# Mutating an antibody against a Pseudoflavonifractor heavy-metal-associated domain

The target is a heavy-metal-associated domain-containing protein from Pseudoflavonifractor.

Target sequence: MDSQHAYFSIANLNGTRGAAQIMQQLNTTPGVLSVQVSIRRQQVAVQYDASGIQQPQIRQKLSDMGYQSSTALSF

Starting antibody Fv, numbered sequentially along its heavy (H:) and light (L:) chains: VH: QVQLQQSGPGLVKPSQTLSLTCGISGDSIDFGNARWNWLRQSPSRGLEWLGRTFPRYPGGNDYAVSMKSRITINPDTSRNQFSLQLNSVTPEDTAVYYCARVNVGLVDDIVEGIDVWGRGTLVTVSS VL: QSVLTQPPSASGTPGQRVTISCSGSSSNIDAAFVNWYQQVPGKPPKLLIYYNDERPSGVSDRFSGSKSGTSASLAISGLQSEDEADYYCEALTTPTFNYVFGGGTKLTVL

This is the structural model for those sequences.
Amino acid sequence: MDSQHAYFSIANLNGTRGAAQIMQQLNTTPGVLSVQVSIRRQQVAVQYDASGIQQPQIRQKLSDMGYQSSTALSF
Amino acid sequence: QVQLQQSGPGLVKPSQTLSLTCGISGDSIDFGNARWNWLRQSPSRGLEWLGRTFPRYPGGNDYAVSMKSRITINPDTSRNQFSLQLNSVTPEDTAVYYCARVNVGLVDDIVEGIDVWGRGTLVTVSS
Amino acid sequence: QSVLTQPPSASGTPGQRVTISCSGSSSNIDAAFVNWYQQVPGKPPKLLIYYNDERPSGVSDRFSGSKSGTSASLAISGLQSEDEADYYCEALTTPTFNYVFGGGTKLTVL
Repeated sequence: MDSQHAYFSIANLNGTRGAAQIMQQLNTTPGVLSVQVSIRRQQVAVQYDASGIQQPQIRQKLSDMGYQSSTALSF
Repeated sequence: QVQLQQSGPGLVKPSQTLSLTCGISGDSIDFGNARWNWLRQSPSRGLEWLGRTFPRYPGGNDYAVSMKSRITINPDTSRNQFSLQLNSVTPEDTAVYYCARVNVGLVDDIVEGIDVWGRGTLVTVSS
Repeated sequence: QSVLTQPPSASGTPGQRVTISCSGSSSNIDAAFVNWYQQVPGKPPKLLIYYNDERPSGVSDRFSGSKSGTSASLAISGLQSEDEADYYCEALTTPTFNYVFGGGTKLTVL
């Protein structure tokens, strides 16, 4: 396992319900270990196994949920 | 309903290895819908998270930064259980140890928190 | 020292409202959802509040949570003798993704 983390800025997060959906969809994605969402910051923090998933695939999952994203340097 | 059954010795000598096992009933350890955790509680330090295992990802364990050098959590999918080993114990490791579940896969019932707890096992580290 | 700071004790009389504070930082409370646990003596903790302010099924609406910046609060209205317990706040940290807890608050019902 090659544990890494990444931060993504997103737009139009739909409150607590939207955050919970992001957490559930990402947490059930192979290679994703842990997820946190900040509604106030409009950001998603993801811990992942880099041998199983990469950042572009995580961003594609966000896009599939309807969220445009960009990589952030800090959460 | 999901239940967790803990077993293991309640007395361990200093410098030895603490070993506990948590059996799971009403759920399967290798579903991707949950994370399986160990915690402990002592009067001096309160509640401490020790680590978790991700049975779908071989070698995929996540440990508290303070515990990484001494801790191992092992899933056993054939027995639907997971274990804790803590090496080189001292009296500071005396605590009630809990196994616990976080369920992350259910939309309407999911909590990002510890929703099922074992009954706890008091482990005393003493000569 | 606990990572999250709670008052070690709180008290109230039956029927009143009590609040319990939880103070953290930008890497935990401000960045993550806050959970609360109730622990009655002799039992394991019980999840009381999740996602800052949601209640699991079976938890009374007398319990409510809130979060602002790096602080969170648990409120108990209509205080009852069975509310006498220890209460813990918890959050996930970044970037380590460790669960961290407050030191606990012993609530006494006078």

All structures and effects here come from computed models of the interface, not from measurements.

## H:R35K/L:F33L/L:E54Y

Problem: H:R35 hydrogen-bonds to the backbone of target N27 and L33, L:F33 rests against target A19, M23 and I39, and L:E54 has no steady contact. What does H:R35K/L:F33L/L:E54Y do?

Solution: It is predicted to boost binding and becomes the best design so far. H:K35 still bonds to both partners, L:L33 keeps only a backbone bond to target Q36, and L:Y54 reaches target T16. That added ring contact may help, but the three mutations share the credit.

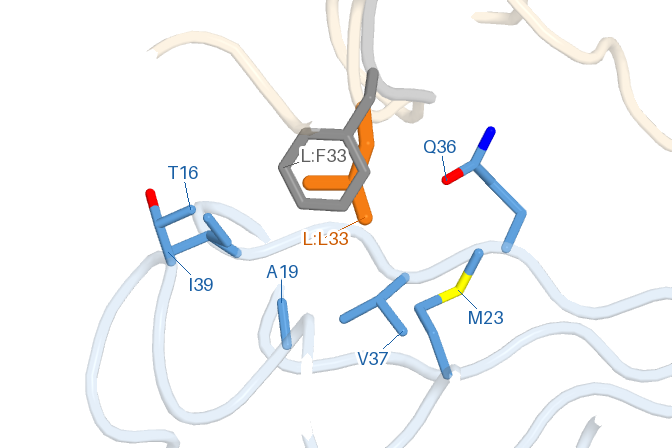
L:F33L near target A19, M23 and Q36, with the old side chain gray, the new orange and the target blue. The close-ups each come from a single predicted structure, whose polar contacts are dashed; the text goes by what most predictions agree on, which may be fewer bonds.

## L:L33G/L:Y54D/L:F97P

Problem: L:L33 bonds to target Q36, L:Y54 touches T16, and L:F97 covers H5, S34 and A45 to Q47. How does L:L33G/L:Y54D/L:F97P fare?

Solution: Predicted binding is greatly diminished, with no reliable placement of the antibody. Losing three bulky side chains probably removes too much packing.

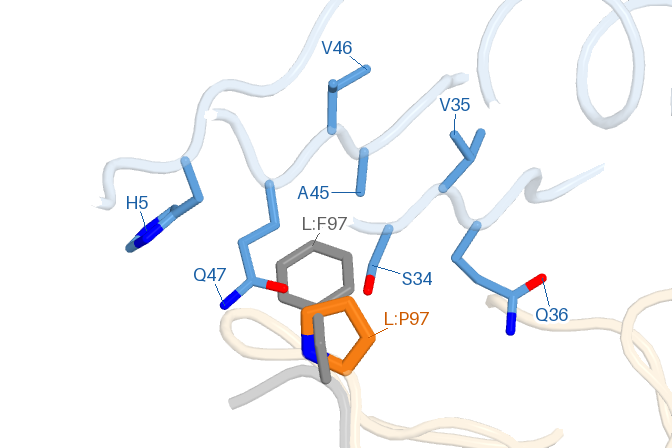
L:F97P, overlaid on the earlier pose, near target H5, S34 and Q47.

## L:L33V

Problem: L:L33 bonds through its backbone to target Q36. What follows from L:L33V?

Solution: The mutation is predicted to diminish binding. The backbone bond survives, but L:Y51 shifts from target A20 toward V37 and I39, and L:F97 loses target H5. The shorter, branched valine may seat the light chain less well.

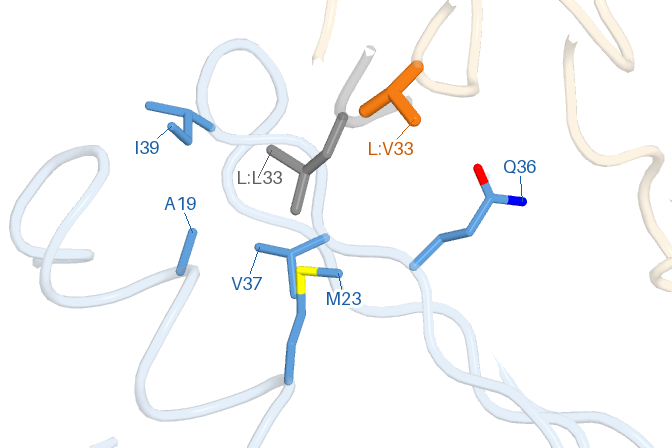
L:L33V beside target M23, Q36 and V37.

## L:P95T

Problem: L:P95, in CDR-L3, lies against target H5. What is the effect of L:P95T?

Solution: A large drop in binding is predicted. Threonine only grazes target H5 and Y7, but so small a contact change hardly explains the drop.

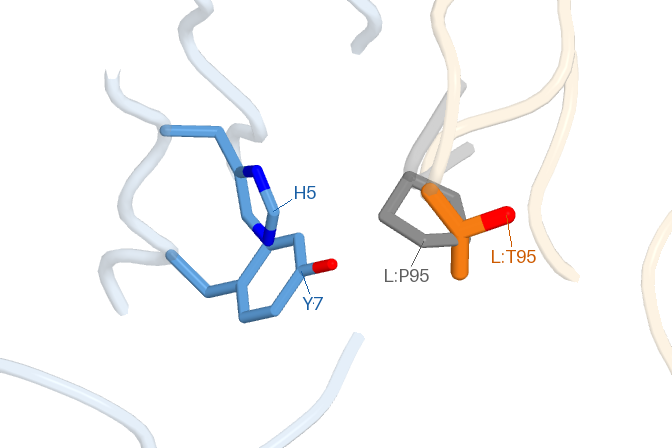
L:P95T beside target H5 and Y7.

## H:R52N/L:Y51R

Problem: H:R52 hydrogen-bonds to target L33 and S34, while L:Y51 leans on helix residues T16 and A20. What happens with H:R52N/L:Y51R?

Solution: The pair is predicted to diminish binding sharply, leaving the docking uncertain. Asparagine may be too short for those bonds, and arginine may suit the uncharged helix patch poorly.

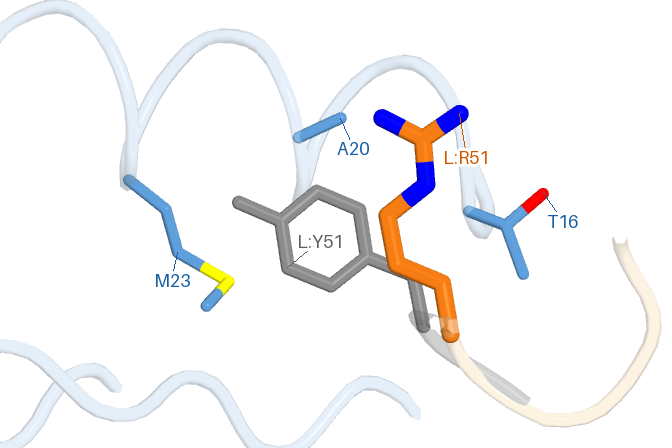
L:Y51R near target T16, A20 and M23.

## H:G59E/H:E112D/L:L33Y

Problem: H:G59 skims target M1 and L33, H:E112 touches M23 and bonds to N27, and L:L33 bonds to Q36. Where does H:G59E/H:E112D/L:L33Y lead?

Solution: Modelled binding is much diminished, and no dependable pose emerges. Aspartate could fall short of target N27, or either enlarged side chain could crowd the interface.

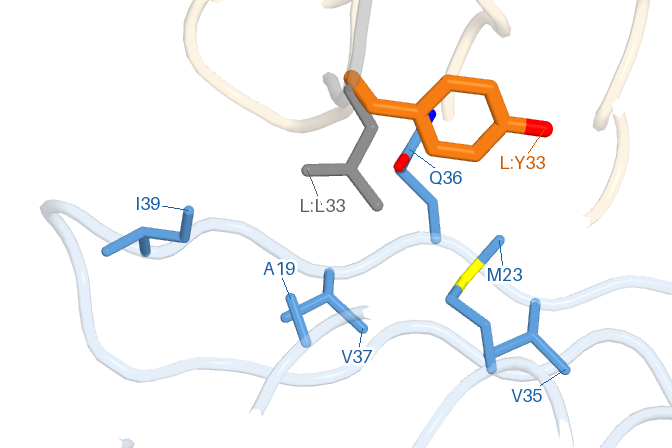
L:L33Y, overlaid on the earlier pose, near target A19, M23 and V37.

## H:V107K/L:P95T

Problem: H:V107, in CDR-H3, brushes target Q24, and L:P95 lies against target H5. What does H:V107K/L:P95T bring?

Solution: This variant is predicted to boost binding greatly and becomes the best design so far. Both new side chains make only glancing contact. Elsewhere, L:A31 gains target S38 and R41 and L:L33 meets target V37, although L:D30 loses its salt bridge to R40. Since L:P95T alone fares poorly, H:V107K makes the difference in this pairing, for reasons its own contacts do not reveal.

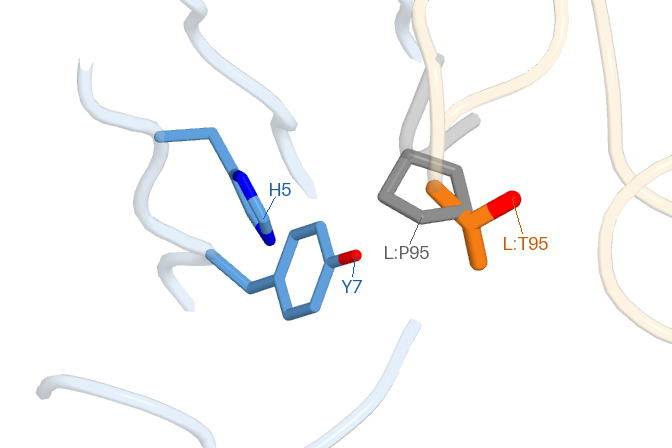
L:P95T with target H5 and Y7.

## L:Y51L

Problem: L:Y51, in CDR-L2, now sits against target A20 and M23. How does L:Y51L compare?

Solution: It is predicted to diminish binding. Leucine keeps target A20 but misses M23, and the recently gained L:A31 and L:L33 contacts disappear. The broad ring probably spans this helix face better.

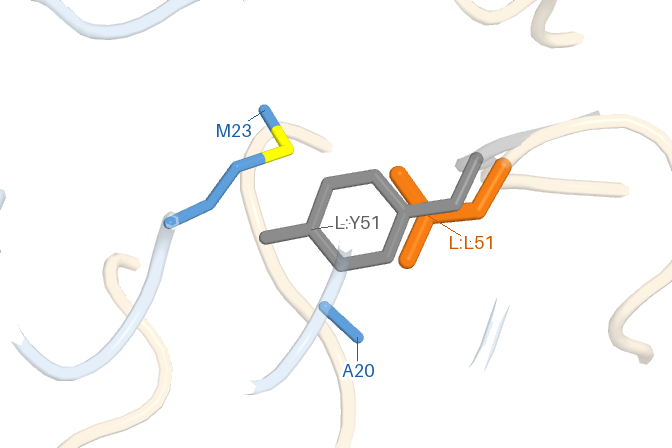
L:Y51L beside target A20 and M23.

## L:Y54D

Problem: L:Y54 rests on target T16. What comes of L:Y54D alone?

Solution: The prediction is for strongly diminished binding. Aspartate holds no steady contact, and the same L:A31 and L:L33 contacts are lost. The starting glutamate also lacks a partner, suggesting that this spot prefers a ring to an acid.

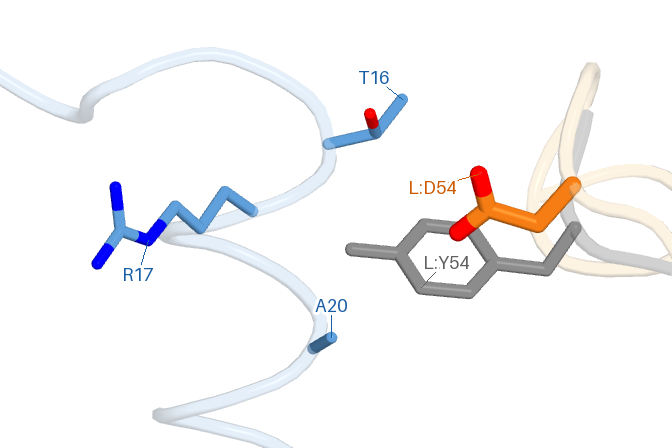
L:Y54D near target T16, R17 and A20.

## H:Y57T/H:G59Y/L:F97L

Problem: H:Y57 skirts target T29 to V32, H:G59 grazes M1, and L:F97 covers the strands around S34 and V46. What does H:Y57T/H:G59Y/L:F97L do?

Solution: It is expected to diminish binding greatly, and the model finds no convincing pose. Leucine may cover the strands less fully than a flat ring, though the heavy-chain mutations could also be responsible.

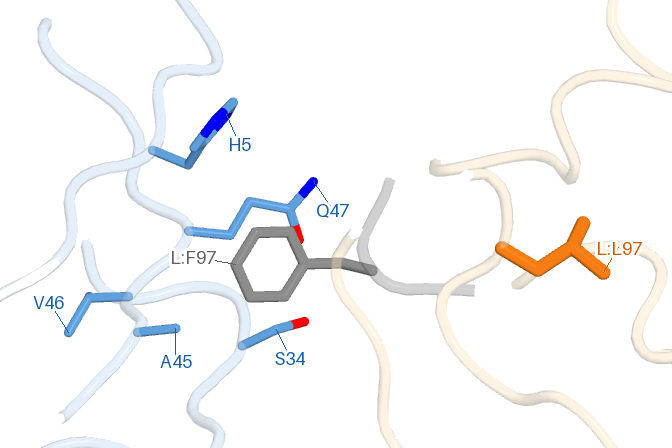
L:F97L, overlaid on the earlier pose, near target S34, V46 and Q47.

## H:Y57N/L:L92Y

Problem: H:Y57 lightly touches target T29 to V32, and L:L92 makes a backbone bond to target Q36. How does H:Y57N/L:L92Y perform?

Solution: Predicted binding diminishes steeply. H:N57 bonds to the backbone of target V32, while L:Y92 bonds to S34 and presses on Q36. However, L:A31 loses target S38 and R41, and L:L33 loses V37, so the new bonds may come at the cost of the wider fit.

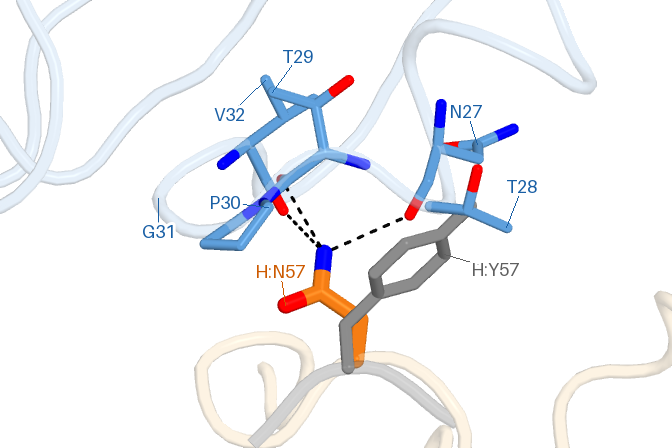
H:Y57N near target T29 to V32, with the earlier binder overlaid on the new pose.

## L:S27D/L:D53T/L:F97Q

Problem: L:S27 hydrogen-bonds to target R41, L:D53 bonds to T16, and L:F97 lies across the strands. What results from L:S27D/L:D53T/L:F97Q?

Solution: Binding is predicted to be far weaker, with no trustworthy pose. Aspartate could in principle pair with target R41, but polar glutamine is probably a poor substitute for the ring.

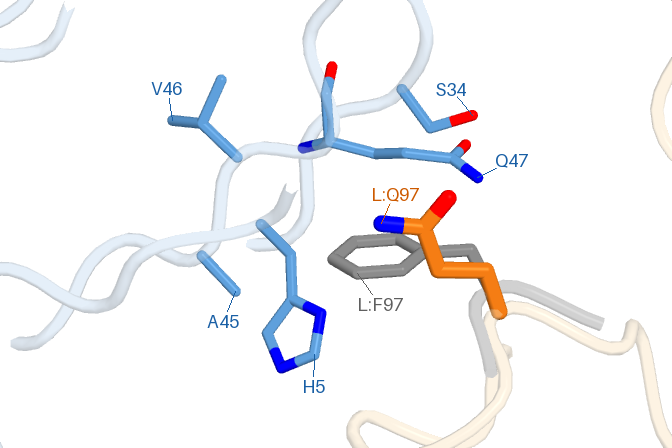
L:F97Q, overlaid on the earlier pose, near target H5, A45 and Q47.

## H:Y57G/L:F97H

Problem: H:Y57 borders the target's P30 and G31 loop, and L:F97 contacts H5, S34 and A45 to Q47. What about H:Y57G/L:F97H?

Solution: The model predicts greatly diminished binding and cannot settle on a pose. Histidine's ring may be too small and polar, or glycine may loosen CDR-H2.

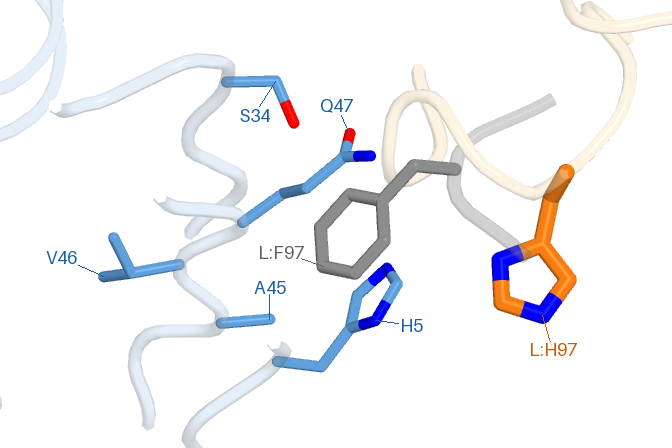
L:F97H near target H5, S34 and V46.

## H:R52M/H:I110Q/L:F97L

Problem: H:R52 bonds to the backbone of target L33, H:I110 has no steady contact, and L:F97 covers the strands. What changes with H:R52M/H:I110Q/L:F97L?

Solution: These mutations are predicted to diminish binding heavily, leaving the pose unresolved. Methionine's side chain cannot donate arginine's hydrogen bond, and the L:F97 ring is again missing, so either may contribute.

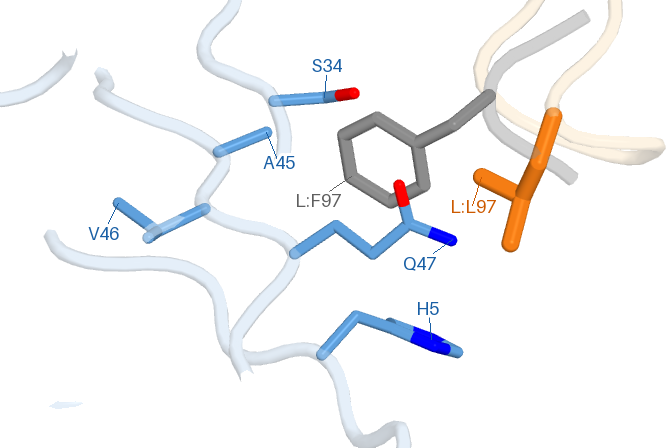
L:F97L, overlaid on the earlier pose, near target S34, A45 and Q47.

## H:N61V

Problem: H:N61, in CDR-H2, has no lasting target contact. What does H:N61V do?

Solution: A boost in binding is predicted, making this the best design so far. Valine has no steady contact either, yet H:N33 and H:V104 gain target N27, and H:Y57 reaches target D49. The effect appears indirect, perhaps through loop shape.

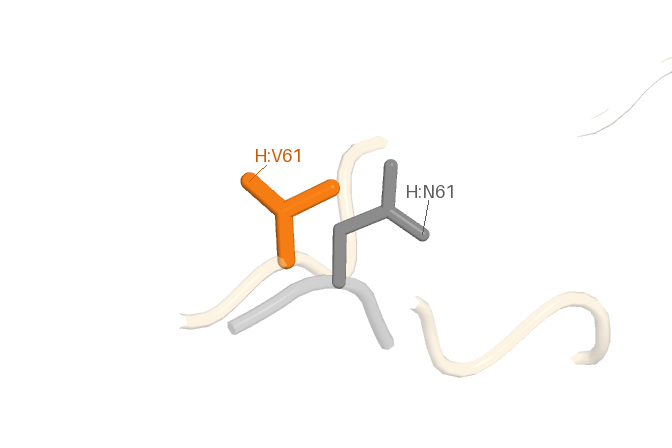
H:N61V, with no target residue close enough to draw.

## L:D30W/L:L33Y/L:F97K

Problem: L:D30 grazes target R40, L:L33 nestles against A19, M23 and V37, and L:F97 lies on the strands. How does L:D30W/L:L33Y/L:F97K fare?

Solution: Computed binding is severely diminished, with no credible pose. Two larger rings may crowd CDR-L1, while lysine puts a charge where phenylalanine packs.

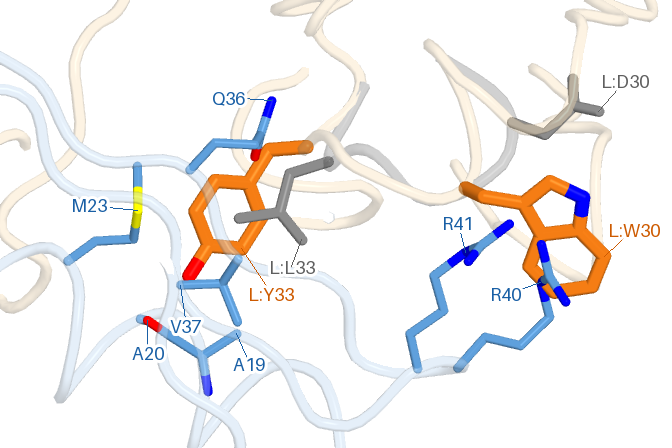
L:D30W and L:L33Y, overlaid on the earlier pose, near target M23, V37 and R40.

## What the predictions favor

The best design overall carries H:R35K/H:N61V/H:V107K and L:F33L/L:E54Y/L:P95T. Its modelled interface is confident, and it is predicted to bind far better than the start.

Final sequence: VH: QVQLQQSGPGLVKPSQTLSLTCGISGDSIDFGNAKWNWLRQSPSRGLEWLGRTFPRYPGGVDYAVSMKSRITINPDTSRNQFSLQLNSVTPEDTAVYYCARVNVGLKDDIVEGIDVWGRGTLVTVSS VL: QSVLTQPPSASGTPGQRVTISCSGSSSNIDAALVNWYQQVPGKPPKLLIYYNDYRPSGVSDRFSGSKSGTSASLAISGLQSEDEADYYCEALTTTTFNYVFGGGTKLTVL

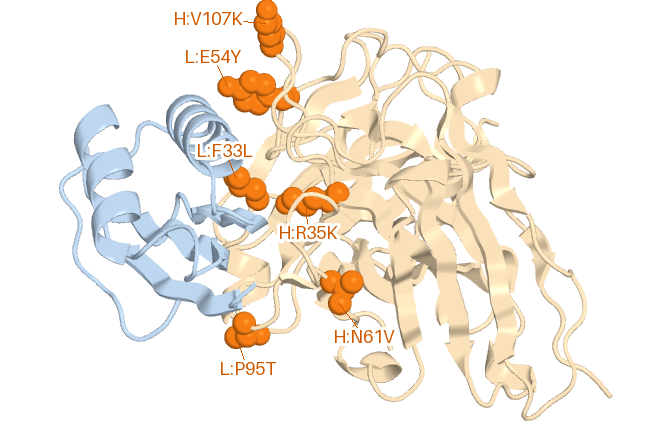
The final complex, with the target pale blue, the binder pale orange and changed side chains as orange spheres.

On the target helix, the predictions favor tyrosines at L:51 and L:54, covering T16, A20 and M23. Leucine at L:33 fits against target A19, M23 and V37, while H:E112 and H:N33 hydrogen-bond to N27.

On the strands, they favor phenylalanine at L:97, with H:K35 bonding to target L33 and S34, and the backbones of L:33 and L:92 bonding to Q36. Every variant replacing L:F97 loses a reliable pose, although none changes it alone.

Residues with little direct contact also matter: the models favor H:V61, and L:T95 when paired with H:K107. They argue against shrinking L:33 or L:51, placing an acid at L:54, or trading the light chain's wider fit for new local hydrogen bonds.